Fitting a minibinder to a glutaredoxin-like protein

A surface that mixes hydrocarbon side chains, acidic groups and exposed backbone poses a chemical problem: a partner must displace water while compensating the polar atoms it covers. The target here, the glutaredoxin-like protein DUF836 from Oceanospirillaceae, presents such a surface to an 88-residue helical minibinder.

Target sequence: MHNITLYGTLGCHLCEEAEAWLAHFYPQLSYMQIDIACDERLVEQYGIRIPVLAVGSIELDWPFNLEQFQDVMLNQARILESSSSAGQVQSSTRRVLKPIS

Starting binder: SEELERLYEEMLRRMRRRYEEYRERVNPEAREEIDRIYNFMRSLAERFYRRAKEDPRMSLEEAKDRFEIILGIMERAMREVLREAENQ

Computed backbone of the complex, before any changes:
């Protein structure tokens, strides 16, 4: 199961919007909520970005739509599959051998 | 952009006013921490303002929401300092 965290703070209108969005489209989604105001390192990292949804190692800044959320969930699943697959190193970085068309 | 600058200046005035209020309420030993929080959050607000000026997609409403978030974070951090000082 993905580790899903919503970074925000109390009294944050944008954070309330993101929470309502998640409750509407994904009422069964389980995620942690972290109040960044208690940790200066989190404020430095997220303070002008909150709310931020972290899905494993991938972060999605509000506002976002359904397609963006679904892409993040899919990409995280691909990362987990890649780390269990042996050595598909560099074949997926086609940017080097297949440049801009 | 002129409207954005006015919002920023009002946010700075509110931030300073709230900072001064918290500074007076804490014991002198805690004032250095209140000052540190204020300077950190003011720097963050300035960084956001610089970004907002350069962002053609930034609406005045989003900018106002972001300034309120920054102010709220500062107040919560300062309130924690006050709470800890009262428990000493």
């Amino acid at each position: 199961m993905h580790n899903i965290t919503l970074y925000g703070t109390l009294g944050c209108h944008l954070c309330e919007e993101a929470e309502a969005w998640l409750a509407h489209f994904y009422p069964q989604l389980s995620y942690m909520q972290i109040d960044i105001a208690c940790d200066e390192r989190l404020v430095e990292q997220y303070g002008i970005r909150i709310p931020v949804l972290a899905v494993g190692s991938i972060e999605l800044d509000w506002p976002f739509n359904l397609e963006q959320f679904q892409d993040v969930m899919l990409n995280q699943a691909r990362i987990l599959e890649s780390s269990s697959s042996a050595g598909q190193v560099q074949s997926s970085t086609r940017r080097v051998l297949k440049p801009i068309s | 952009s002129e409207e954005l600058e006015r919002l920023y200046e009002e946010m700075l005035r509110r931030m300073r006013r709230r900072y001064e209020e918290y500074r007076e309420r804490v014991n002198p030993e805690a004032r250095e921490e209140i000052d540190r929080i204020y300077n950190f959050m003011r720097s963050l607000a300035e960084r956001f303002y610089r970004r907002a000026k350069e962002d053609p997609r930034m609406s005045l409403e989003e900018a106002k929401d972001r300034f309120e978030i920054i102010l709220g974070i500062m107040e919560r951090a300062m309130r924690e300092v006050l709470r800890e000082a009262e428990n000493q």

All structures and binding changes here are computed predictions, not laboratory observations. Each mutant is made from the working design, the best one so far, and compared with it. Residues belong to the binder unless identified as the target's.

Problem. How does binding shift, if at all, with leucine in place of Arg51 and glutamine in place of Ile73?

Solution. Predicted binding shifts sharply downward. Originally, Arg51 on helix 2 rests against target Ile48, and Ile73 on helix 3 nestles among target Thr9, Ile36, Ala37 and Val43. An amide probably suits that largely nonpolar patch poorly, but the mutant has no reliable modelled placement, and either mutation could contribute.

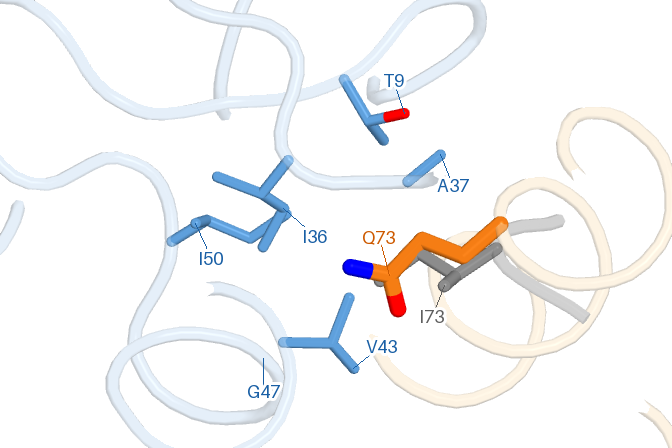
Glutamine in place of Ile73 near target Thr9, Ile36, Ala37 and Val43, with the old side chain gray, the new one orange and target residues blue. Only one of the repeated predictions is pictured each time, with dashes for its possible hydrogen bonds; some don't hold up in repeat predictions, and the text doesn't count them.

Problem. Would a mutant with glutamate in place of Arg36 and alanine in place of Leu44 outcompete the working design?

Solution. No, it is predicted to lose by a wide margin. On helix 2, Arg36 forms a salt bridge with target Glu40, while Leu44 covers target Gly47 and Ile48. Charge repulsion and lost hydrocarbon bulk are both plausible causes, though the mutant's own contacts are too uncertain to read.

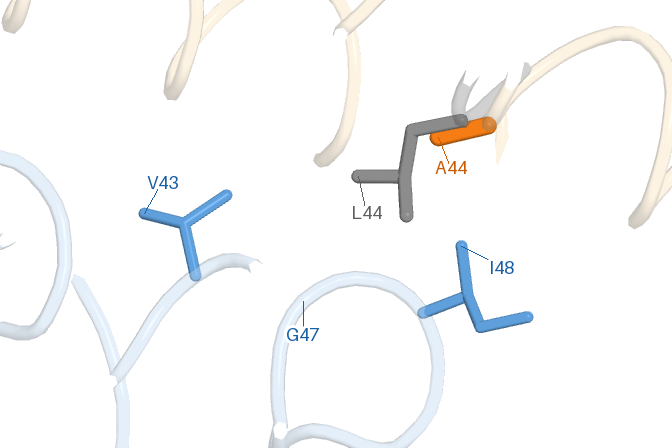
Alanine in place of Leu44, beside target Val43, Gly47 and Ile48.

Problem. What is the binding verdict on tyrosine in place of Phe40 with glutamate in place of Leu44?

Solution. Unfavorable: much weaker predicted binding. Phe40 lies across target Glu40, Val43 and Glu44, whereas tyrosine keeps only the valine. The new glutamate makes no lasting contact, perhaps because a charge is costly to bury where leucine sat. Helix 3 gains contacts around target Gly47 and Ile48, but helix 2 loses more of its hold, including Arg47's salt bridge to target Glu44.

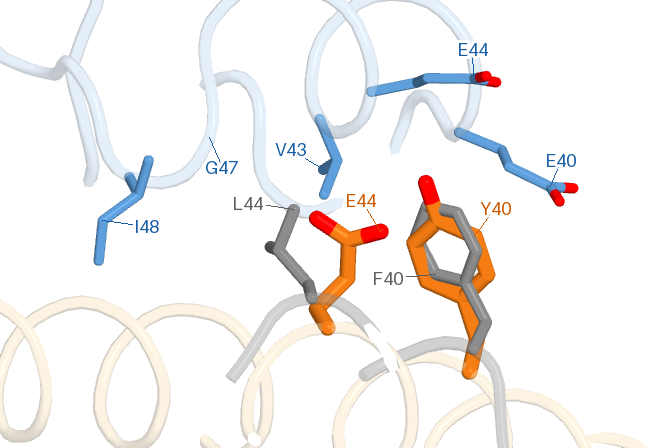
Tyrosine in place of Phe40 and glutamate in place of Leu44, with target Glu40, Val43, Glu44 and Ile48.

Problem. Does the binder gain or lose affinity with asparagine in place of Ile69?

Solution. It gains predicted affinity, and this mutant becomes the working design. Ile69, on helix 3, touches target Cys12, Leu14 and Ile50; asparagine keeps the cysteine and isoleucine but lets go of the leucine. A small polar group may suit this spot, although no new hydrogen bond appears for it, and the contacts alone do not explain the gain.

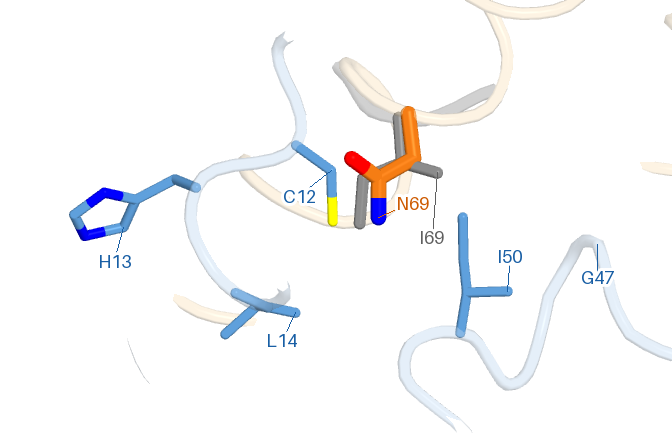
Asparagine in place of Ile69, near target Cys12, Leu14 and Ile50.

Problem. Does leucine in place of Met41 make this a weaker binder?

Solution. Yes, it is predicted to be weaker. Met41 reaches from helix 2 to target Val43, which leucine only grazes. Methionine's longer, flexible chain probably spans the gap better than a branched one. A new contact between Glu80 and target Cys38 does not make up the difference.

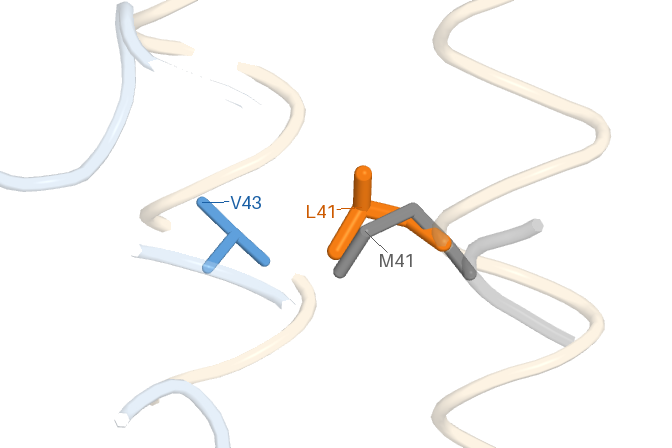
Leucine in place of Met41, beside target Val43.

Problem. Which way, if any, does binding move with valine in place of Phe48 and phenylalanine in place of Arg66?

Solution. It moves steeply downward in the prediction. Arg66, on helix 3, hydrogen-bonds to the backbone of target Ile48, Ile50 and Trp62. Phenylalanine leans on target Leu14 and Ile48, but its ring cannot supply those bonds, a likely cost. Valine preserves Phe48's contact with target Ile48, while Leu44 loses target Gly47. Neither mutation's effect is isolated.

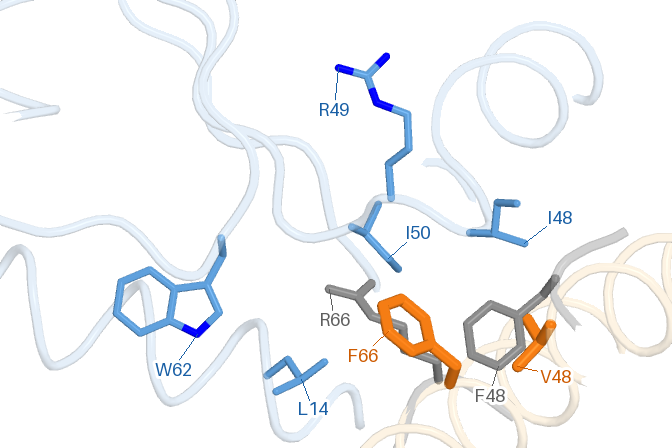
Phenylalanine in place of Arg66 and valine in place of Phe48, with target Leu14, Ile48, Ile50 and Trp62.

Problem. Would leucine in place of Arg36 let the binder outcompete the working design?

Solution. No, it is expected to lose badly, and no dependable bound arrangement emerges. Leucine cannot reproduce the salt bridge with target Glu40. Since this mutation stands alone, it suggests that the charge pair helps position helix 2.

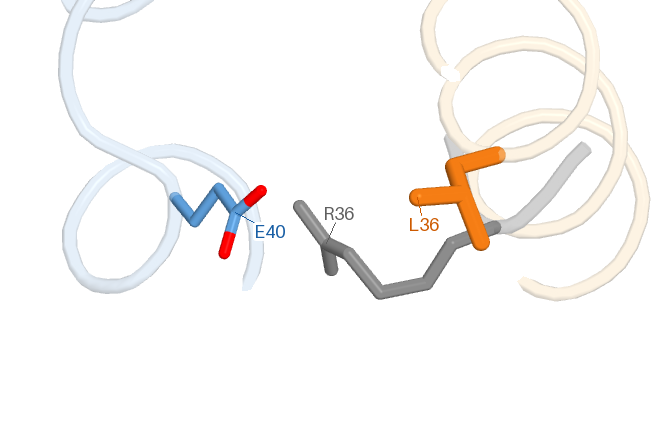
Leucine in place of Arg36, near target Glu40.

Problem. What is the verdict on leucine in place of Phe40 with glycine in place of Arg66?

Solution. Unfavorable: far weaker computed binding. Leucine meets the same target residues as Phe40, but glycine gives up Arg66's bonds to the target backbone and its contact with target Leu14, and may also loosen helix 3. Arg51 gains a bond to the backbone of target Ile48 without rescuing the mutant. Position 66 is the likelier cause, though unproven.

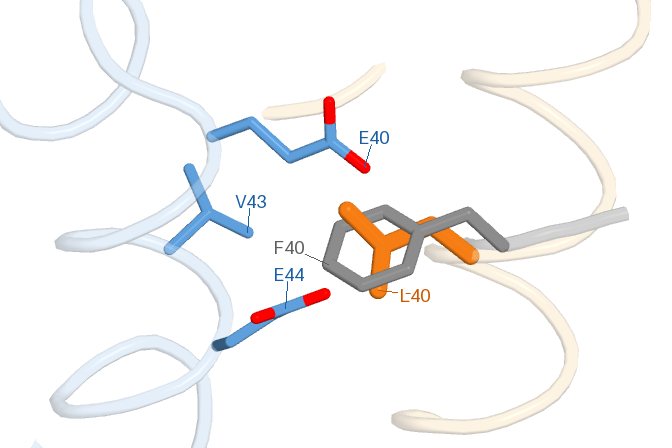
Leucine in place of Phe40, with target Glu40, Val43 and Glu44.

Problem. Is affinity gained or lost with tryptophan in place of Asp65 and valine in place of Asn69?

Solution. A great deal of predicted affinity is lost. Tryptophan adds target His13 to Asp65's contact with target Leu14, and valine also reaches that leucine. Farther along helix 3, however, Ile73 parts from target Thr9 and Ile36. The pair may reseat the helix, gaining local contact at the expense of fit elsewhere.

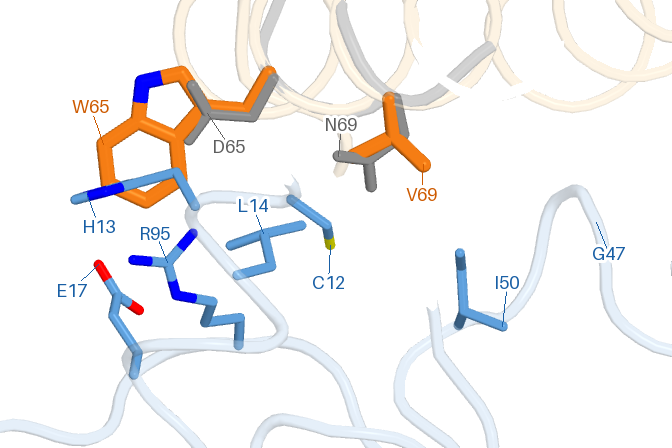
Valine in place of Asn69 and tryptophan in place of Asp65 near target Cys12, His13, Leu14 and Ile50, with the old binder overlaid on the new pose.

Problem. Does aspartate in place of Phe40 weaken binding?

Solution. Yes, modelled binding is much weaker. The ring's contacts with target Glu40, Val43 and Glu44 disappear, and aspartate finds no stable partner. A short acidic side chain probably both fails to cover the valine and repels the glutamates.

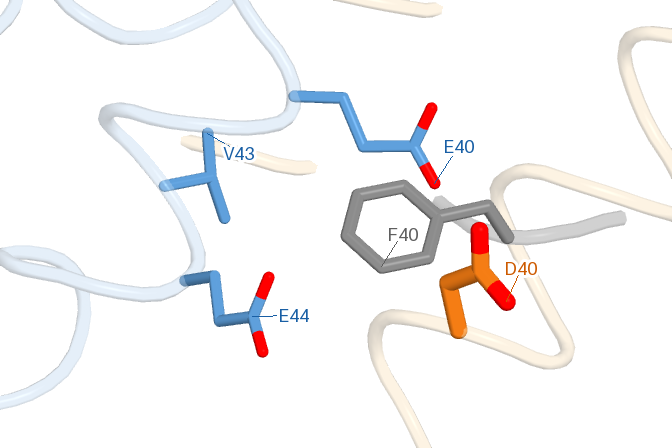
Aspartate in place of Phe40, with target Glu40, Val43 and Glu44.

Problem. How does binding shift, if at all, with leucines in place of Met15 and Ile70?

Solution. Predicted binding shifts upward, and both mutations join the working design. On helix 3, Ile70 merely brushes target Ile48, whereas leucine settles against it, perhaps because it branches farther from the backbone. Leu44 meanwhile loses target Gly47. Position 15, on helix 1, has no persistent target contact before or after, but an indirect contribution remains possible.

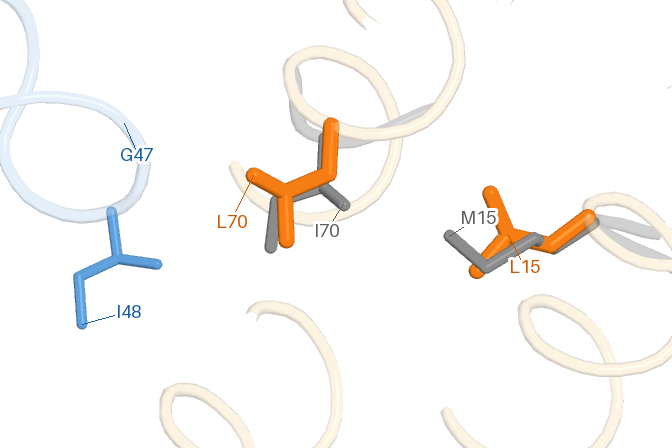
Leucines in place of Ile70 and Met15, with target Gly47 and Ile48.

Problem. Would a mutant with alanine in place of Leu70 and glutamine in place of Arg76 outcompete the working design?

Solution. No, it is predicted to fall far behind. Alanine no longer reaches target Ile48. Glutamine stays against target Ala37 but lacks Arg76's hydrogen bonds to target Thr9 and the backbone of target Leu10. Shortening either side chain could weaken the hold of helix 3.

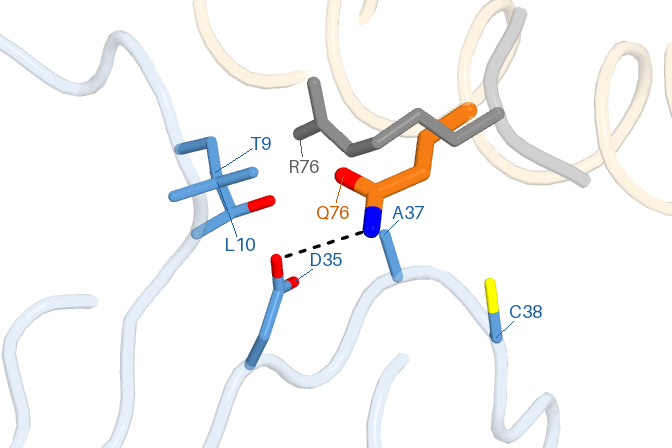
Glutamine in place of Arg76, near target Thr9, Leu10, Asp35 and Ala37.

Problem. What is the binding verdict on arginine in place of Glu62 with valine in place of Ile73?

Solution. Unfavorable: much weaker predicted binding. Glu62 only skims target Leu14, while arginine lies against it and forms a salt bridge with target Glu17. Valine retains Ile73's neighbors, yet Arg76 loses its hydrogen bonds to target Thr9 and Leu10. The smaller valine may fill its patch less well, or either mutation may tilt helix 3.

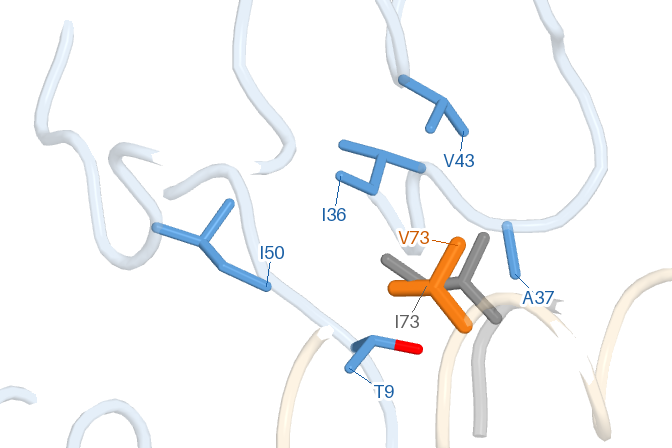
Valine in place of Ile73, among target Thr9, Ile36, Ala37 and Val43.

Problem. Does threonine in place of Ile73 bring a gain or a loss of affinity?

Solution. It brings a large predicted loss, and the binder cannot be placed reliably. Threonine branches like isoleucine but is smaller and carries a hydroxyl. This lone mutation suggests that the patch around target Ile36, Ala37 and Val43 needs nonpolar bulk.

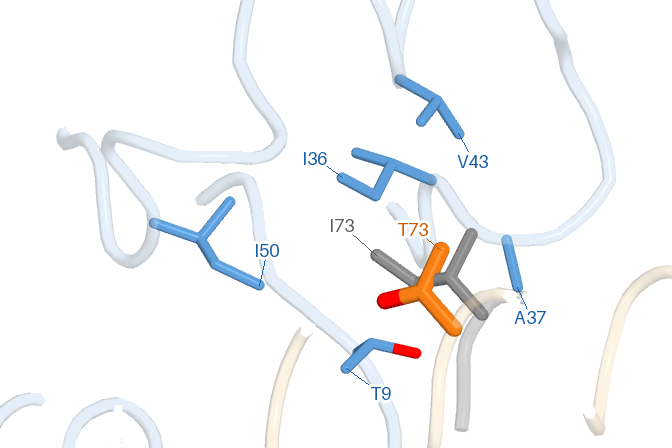
Threonine in place of Ile73, among target Thr9, Ile36, Ala37 and Val43.

Problem. Is the binder weaker with aspartate in place of Phe40 and threonine in place of Ile73 together?

Solution. Yes, far weaker by prediction, with no trustworthy bound structure. Each mutation is damaging alone, and together they presumably strip nonpolar cover from target Val43 on both the helix 2 and helix 3 sides.

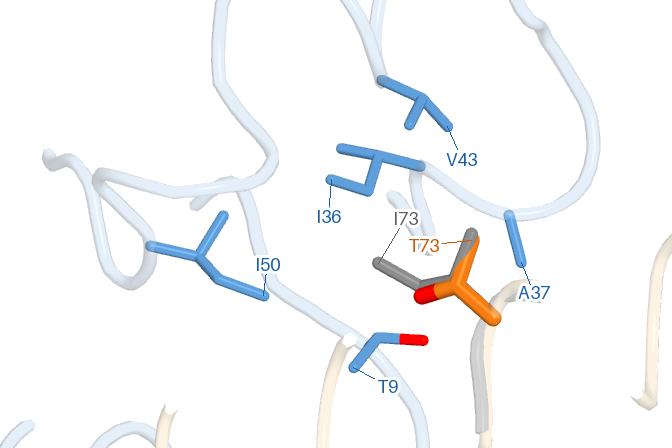
Threonine in place of Ile73 near target Ile36, Ala37 and Val43, with the mutant overlaid on the earlier design's pose.

Problem. How does binding shift, if at all, with leucine in place of Phe48 and tyrosine in place of Asp65?

Solution. Computed binding shifts upward, and both mutations are kept. Tyrosine trades aspartate's hydrogen bond to target His13, present in the working design, for packing against that residue, and still touches target Leu14. Leucine maintains contact with target Ile48, whose backbone now bonds to Arg51. These gains may outweigh the links lost from Leu44 to target Ile48, Ile73 to target Thr9, and Arg76 to the backbone of target Leu10. Neither mutation can be credited alone.

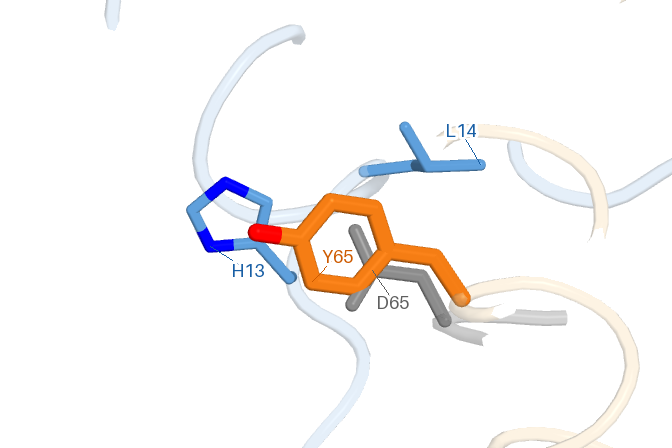
Tyrosine in place of Asp65, beside target His13 and Leu14.

This mutant is the best design overall. It carries Leu15, Leu48, Tyr65, Asn69 and Leu70, has a confidently modelled interface, and is predicted to bind far better than the starting binder.

Final binder: SEELERLYEEMLRRLRRRYEEYRERVNPEAREEIDRIYNFMRSLAERLYRRAKEDPRMSLEEAKYRFENLLGIMERAMREVLREAENQ

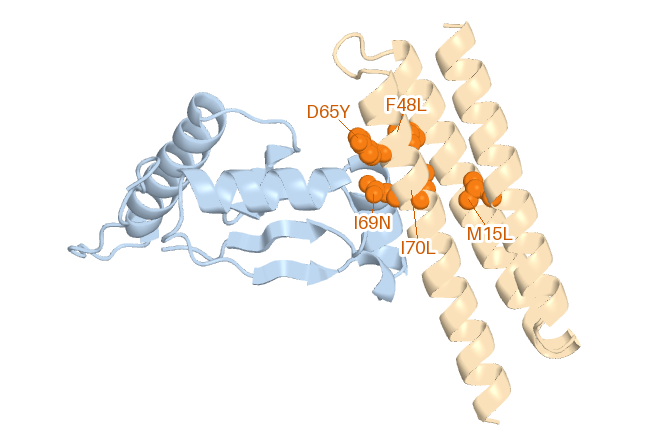
The final complex, with the target pale blue, the binder pale orange and side chains that differ from the start as orange spheres.

On helix 2, the predictions favor Arg36 and Arg47 opposite target Glu40 and Glu44, and nonpolar Phe40, Met41 and Leu44 around target Val43. On helix 3, they favor a full-sized isoleucine at 73, between two long hydrogen-bond donors: Arg66 for the target backbone from Ile48 to Ile50 and at Trp62, and Arg76 for target Thr9 and Asp35. Asparagine is preferred to isoleucine at 69. Leucines at 48 and 70 against target Ile48, and tyrosine at 65 over target His13 and Leu14, are supported only through paired mutations. The predictions argue against acids at 36, 40 or 44, smaller or polar residues at 73, and giving up the arginines at 36, 66 or 76.